Student: The target is flagellar biosynthesis protein FliA from Eubacteriales.

Target sequence: MLPVWLLLMLNGLFVSLRLTGGEGSFPRPLKAEEERACLEAMAAGDPEARDRLIEHNLRLVAHIVKKYYTPNGDQDDLISIGTIGLIKGITTFKSDKQVRLATYASRCIENAILSQQTFYLSMWLIAPT

Starting nanobody, numbered sequentially along its chain: QVQLQESGGGLVQAGGSLRLSCAASGIIIRYAVAAWYRQTPGKQRERIAIIDGLGNTTYVDSVKGRFTISRDDAKNTMYLQMNSLIPEDTAVYYCNLADVFARPPLEFWGRGTQVTVSS

This is the structural model for those sequences.
């Protein structure tokens, strides 16, 4: 079950993506020192730090969803799938691996979206003749 | 505007090899399902190989073990390596990209390249 604050942020992301295609209504990305502090607090077990990392990286989901060529497509589904990928990326991130959070999380978001290609294929494509 | 350009077709003796290329512009191949099709005169176009964005591949039985689909994301190009060719492989070969997230789903096609396998 997603927390209420995340559901509200996802609604805002859906509206922003549809109206402007921009990320202007979402919290800005954390500065490097803010991100490091949140990562350390999350590693220490602070769930509010995890939630803050998710909230301040929602723009990354919007950015990646835009790369998928989806005229008249259901971007709300892609945003939801990408957000699951973001949450997985944040909760599994290891800061001692010399990889930026945004780089790792972007891969997790893309992998979540691309894994759905097979699902949408079986819903849309009938077996080839 | 999406454009797909096949190349690498031609005449080859049975047992030989060819490598087909499909260069794309206006669409990123990795974000679509990429496929090769072939068509012989009087028959329907047949999908023979698929590669998805994660790199998973699927082949029809008639080409398994002889044909290999691959993708070079830096060049935005997909390939079909065709080995151990037989005269039954003679056809026009088409590249295809499918945007399965579009509503309705969109397909894009190349103009085709002829492959002829002589005995």
């Amino acid at each position: 079950m997603l927390p209420v604050w995340l559901l509200l942020m996802l609604n805002g992301l859906f509206v922003s993506l549809r109206l402007t295609g921009g990320e202007g209504s979402f919290p800005r990305p954390l500065k490097a020192e803010e991100e490091r502090a949140c990562l350390e607090a999350m590693a220490a077990g602070d769930p509010e730090a995890r939630d803050r990392l998710i909230e301040h990286n929602l723009r990354l989901v919007a950015h990646i969803v835009k790369k998928y060529y989806t005229p008249n497509g259901d971007q709300d589904d892609l945003i939801s799938i990408g957000t699951i990928g973001l949450i997985k990326g944040i909760t599994t991130f290891k800061s001692d691996k010399q990889v930026r959070l945004a780089t790792y999380a972007s891969r997790c978001i893309e992998n979540a979206i691309l894994s759905q290609q097979t699902f949408y294929l079986s819903m849309w494509l009938i077996a080839p003749t | 505007q999406v454009q797909l350009q096949e190349s690498g077709g031609g005449l080859v003796q049975a047992g030989g090899s060819l490598r087909l290329s499909c260069a794309a512009s206006g669409i990123i191949i990795r974000y679509a399902v990429a496929a090769w099709y072939r068509q012989t005169p009087g028959k329907q176009r047949e999908r023979i190989a698929i590669i998805d964005g994660l790199g998973n591949t699927t082949y029809v039985d008639s080409v398994k073990g002889r044909f290999t689909i691959s993708r070079d994301d830096a060049k935005n190009t997909m390939y079909l390596q065709m080995n151990s060719l037989i005269p039954e492989d003679t056809a026009v070969y088409y590249c295809n990209l499918a945007d399965v997230f579009a509503r309705p789903p969109l397909e894009f096609w190349g103009r085709g390249t002829q492959v002829t396998v002589s005995s």

Tutor: All structures and binding effects here are computed predictions, not experimental measurements.

Student: In your opinion, does R30→L + D99→V push the binder's affinity up or down?

Tutor: Down, by prediction. Binder R30 forms a salt bridge with target E110 and rests against L114, though near the like-charged R107. Leucine cannot keep that bridge, but the mutant has no reliable pose, so the cause is uncertain.

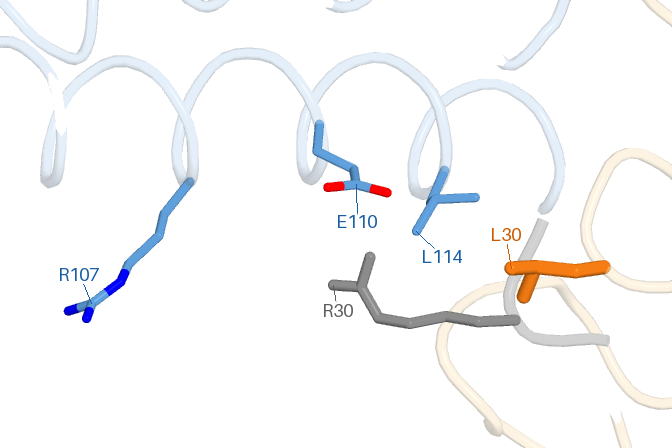
R30→L beside target R107, E110 and L114, with the old side chain gray, the new one orange and target residues blue. Throughout, dashed lines are the polar contacts of just the one model drawn; only those that persist from model to model count as bonds in the text.

Student: Could I28→D + Y31→F boost binding?

Tutor: No, it is predicted to reduce binding. Binder I28 has no steady contact, while Y31 lies against target K67 and Y68 and hydrogen-bonds to E110. Losing the hydroxyl or adding a charge may hurt; no dependable pose distinguishes them.

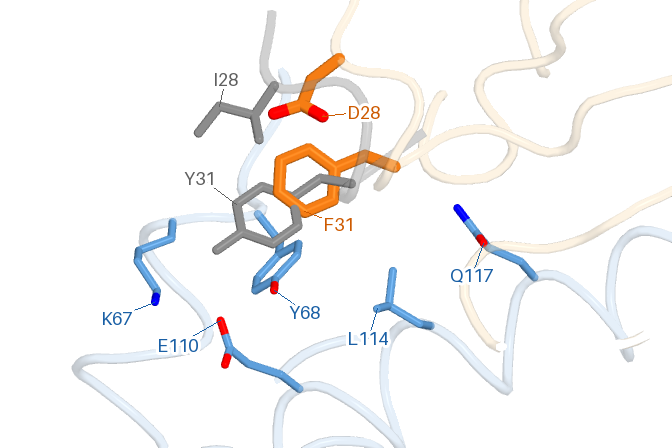
I28→D + Y31→F, with target K67, Y68 and E110.

Student: Would you expect A32→Q + F101→Y to destabilise the complex?

Tutor: No, it is predicted to be greatly stabilised, and this mutant becomes the parent. Binder A32 only grazes target Q117, whereas Q32 hydrogen-bonds to the backbone of target Y68. Binder Y101 keeps a ring among target L78, I113, Q116, Q117 and Y120, trades Y68 for D77 and I81, and hydrogen-bonds to the I113 and Q117 backbones. The pose shifts too: binder D99 gains a hydrogen bond to target T70, while binder Y31 loses its bond to E110.

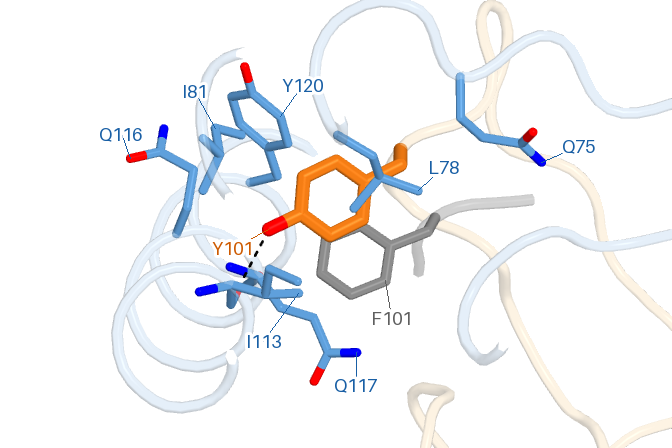
F101→Y among target L78, I81, I113, Q117 and Y120.

Student: Pick the word for binding with D52→K + A102→Y: stronger or weaker?

Tutor: Much weaker, as modelled. Binder D52 hydrogen-bonds to target T118, and A102 sits just within reach of target D74. Charge reversal or added bulk could disrupt the fit, though the mutant cannot be placed reliably.

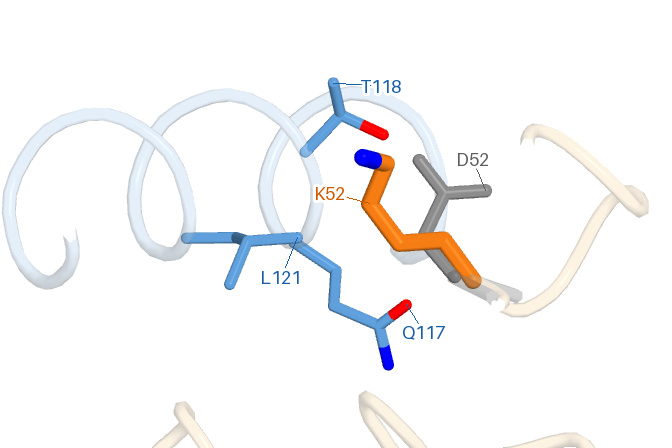
D52→K laid onto the parent's pose, near target Q117, T118 and L121.

Student: Does Y31→L + Y101→F move affinity up or down?

Tutor: Neither direction, the predictions suggest, so the parent stays. Binder L31 preserves the contacts with target K67, Y68 and Q117. Binder F101 fills the same pocket without tyrosine's hydrogen bonds or its contact with target D77, suggesting the hydroxyl is dispensable.

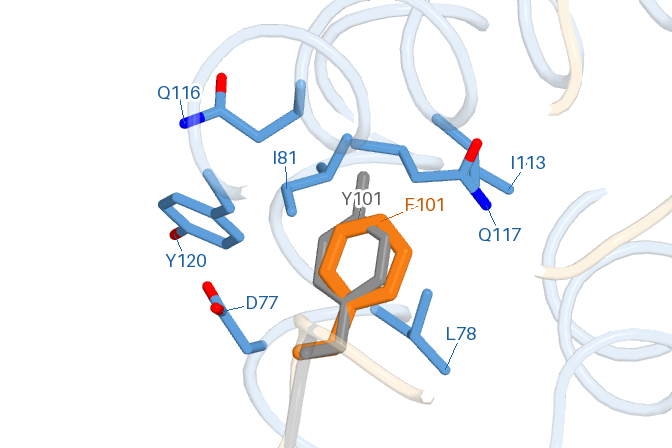
Y101→F among target D77, L78, I113, Q117 and Y120.

Student: Could Y31→V + G53→H strengthen binding?

Tutor: No, predicted binding falls sharply, and the mutant has no trustworthy pose. Valine may be too short to reach target K67 and Y68. Binder G53 makes a backbone hydrogen bond with target Q117, a close approach that histidine may obstruct.

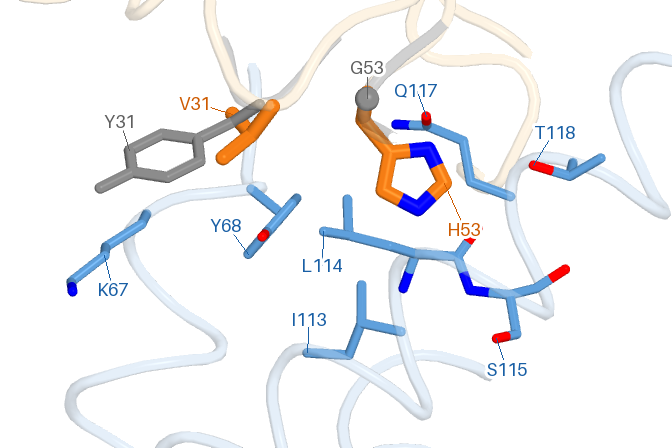
Y31→V + G53→H laid onto the parent's pose, near target K67, Y68 and Q117.

Student: Would I27→Y + Y31→F + I50→L destabilise the complex?

Tutor: Yes, severely, according to the predictions. Binder I27 touches target T70, and binder I50 touches target L125. Reshaping these side chains may spoil their fit, but with Y31 also changed and no settled pose, no single substitution takes the blame.

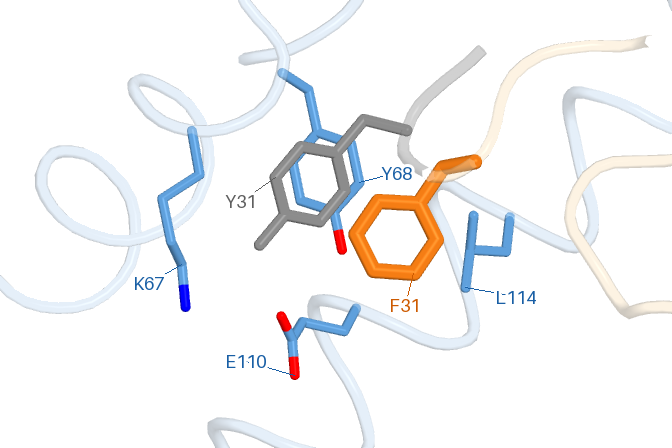
Y31→F beside target K67, Y68, E110 and L114.

Student: Stronger or weaker for Y31→R + Y101→N?

Tutor: Predicted binding is far weaker, and the pose is uncertain. Small, polar asparagine probably cannot replace a ring against target L78, I81 and I113, while arginine would bring positive charge near target K67.

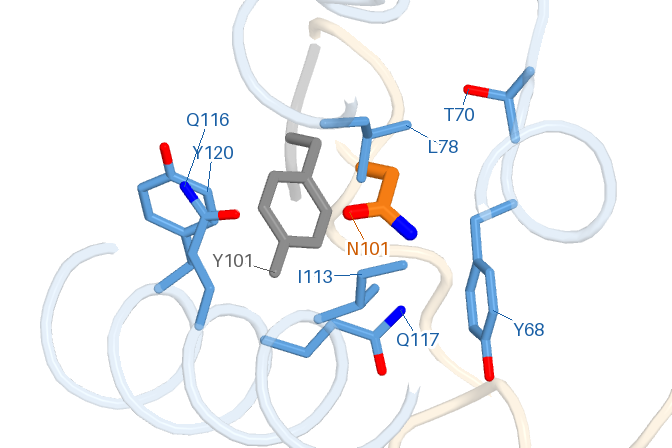
Y101→N among target L78, I113, Q117 and Y120.

Student: Which way does L54→S + A98→V push affinity?

Tutor: Well down, as computed. Binder L54 nestles against target L114, which serine only brushes, and binder residue 98 moves from target W124 to Y120. The shifted pose gains some contacts, but binder Q32 loses its backbone bond and V100 leaves target W124. Lost hydrophobic packing plausibly contributes.

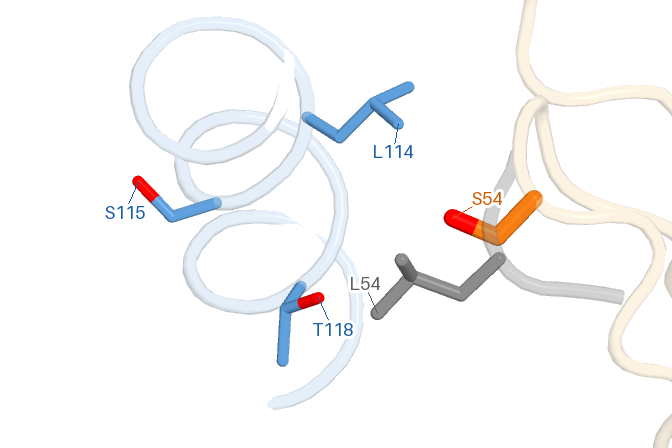
L54→S beside target L114, S115 and T118.

Student: Could V33→S + D99→Y improve binding?

Tutor: No, it is expected to weaken binding greatly. Binder V33 lies against target Q117 and L121, and binder D99 hydrogen-bonds to target T70. Serine offers less nonpolar surface and tyrosine may not fit, although no reliable pose confirms either idea.

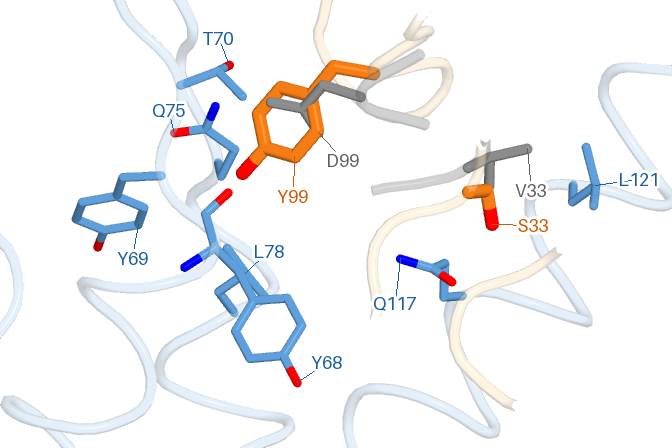
V33→S + D99→Y laid onto the parent's pose, near target T70, Q117 and L121.

Student: Do you expect R30→G + Y31→K + F108→W to destabilise the complex?

Tutor: Yes, a large loss of stability is predicted. Binder R30 has only a glancing contact with target E110 to lose. However, binder K31 gives up tyrosine's packing against target K67 and Y68, perhaps through repulsion, and binder W108 loses target T70. The pose shifts, breaking binder Q32's hydrogen bond.

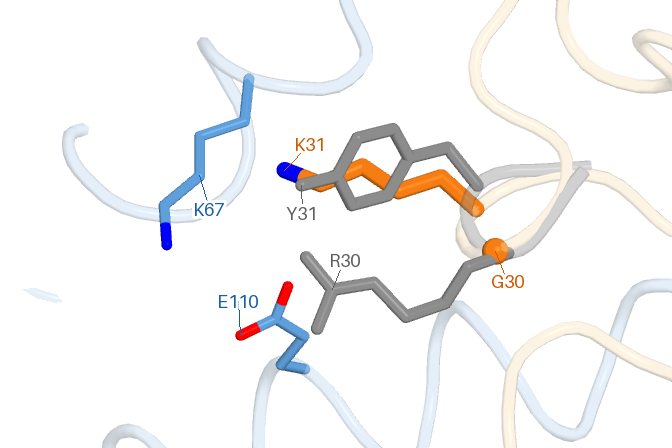
R30→G + Y31→K near target K67 and E110, with the parent laid onto the new pose.

Student: Which word fits Y101→K + R103→W + F108→Y: stronger or weaker?

Tutor: Weaker, by a wide predicted margin, with no dependable pose. Lysine would put a charge into the ring's partly hydrophobic pocket. Binder R103's salt bridge with target D77 also goes, and binder F108's contact with target T70 may suffer.

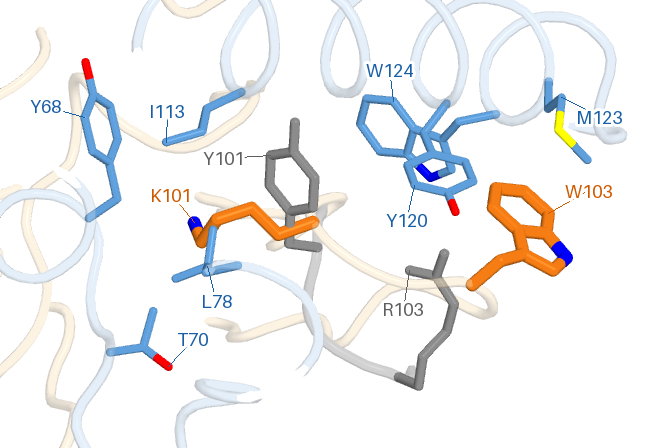
Y101→K + R103→W, with target L78, I113, Y120 and W124.

Student: What is your view of G26→P + P105→K + F108→Y: affinity up or down?

Tutor: Down, in the model. Binder residue 26 still makes no steady contact, and K105 keeps proline's contact with target W124. Binder Y108 merely skims target T70, where phenylalanine sits snugly, and binder Q32's bond disappears. Either loss could matter.

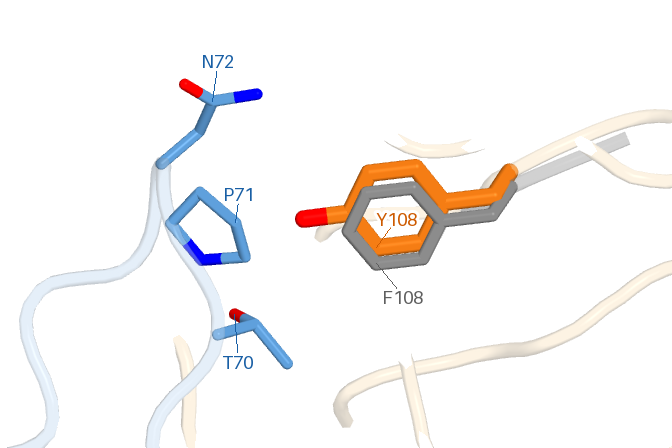
F108→Y beside target T70, P71 and N72.

Student: Could N56→G + Y101→F + R103→Y boost affinity?

Tutor: Yes, it is predicted to boost binding, and this mutant becomes the parent. Binder F101 retains most of the pocket contacts, residue 56 has no steady contact before or after, and Y103 gives up arginine's salt bridge with target D77 and packing against Y120. The contacts do not explain the gain.

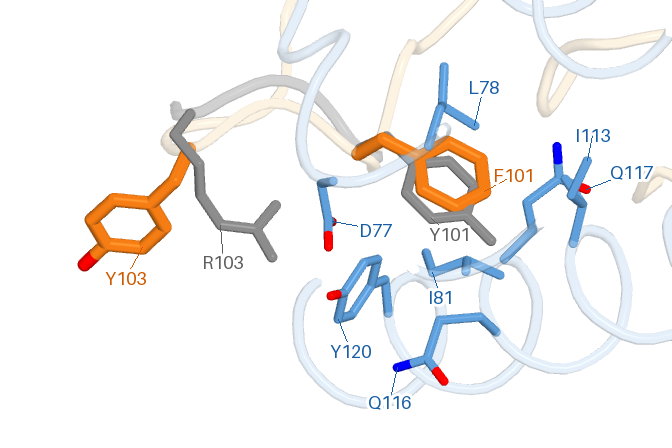
Y101→F + R103→Y, with target D77, L78, I113 and Y120.

Student: Would I50→F + F101→L destabilise the complex?

Tutor: Yes, the modelled complex is much less stable. Binder F50 keeps target L125 and adds L121, but binder L101 loses target L78, I81 and I113, retaining only Q116, Q117 and Y120. Leucine seems too small to reach the pocket's hydrophobic residues.

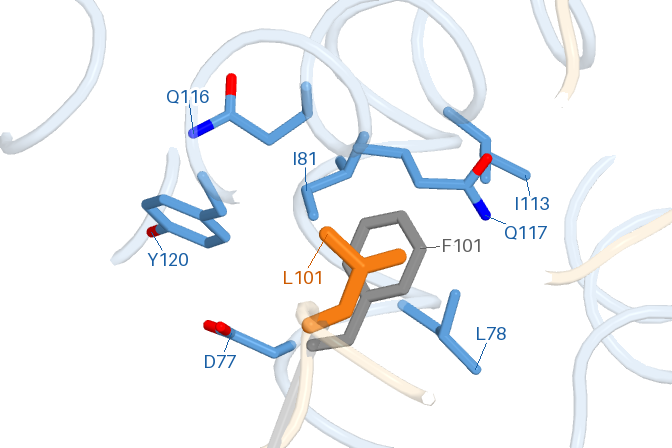
F101→L among target L78, I81, I113, Q116, Q117 and Y120.

Student: Which design comes out best overall?

Tutor: The one carrying A32→Q + N56→G + R103→Y, with phenylalanine restored at 101. It is predicted to bind far better than the start.

Its sequence: QVQLQESGGGLVQAGGSLRLSCAASGIIIRYQVAAWYRQTPGKQRERIAIIDGLGGTTYVDSVKGRFTISRDDAKNTMYLQMNSLIPEDTAVYYCNLADVFAYPPLEFWGRGTQVTVSS

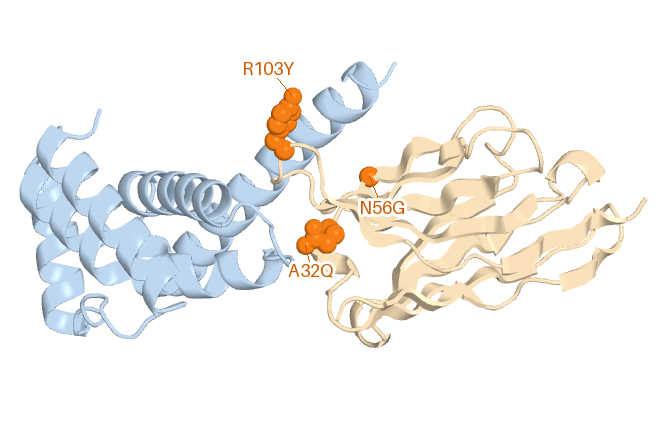
The final complex, with the target pale blue, the binder pale orange and side chains that differ from the start as orange spheres.

Student: What does this target want from a binder?

Tutor: The predictions favor phenylalanine or tyrosine at binder 101, reaching target L78, I81 and I113, and glutamine at binder 32, bonding to the target's Y68 backbone. At binder 31, tyrosine or leucine suits target K67 and Y68.

They also favor keeping the binder's nonpolar V33, I50, L54, A98 and V100 along the target surface from L114 to L125, its small G53 beside target Q117, and its D99 and F108 against target T70.

They disfavor smaller or charged residues at binder 101, positive charge at 31 or 52, and bulk at 53 or 99. Because every mutant combines substitutions, these preferences for individual positions remain inferences.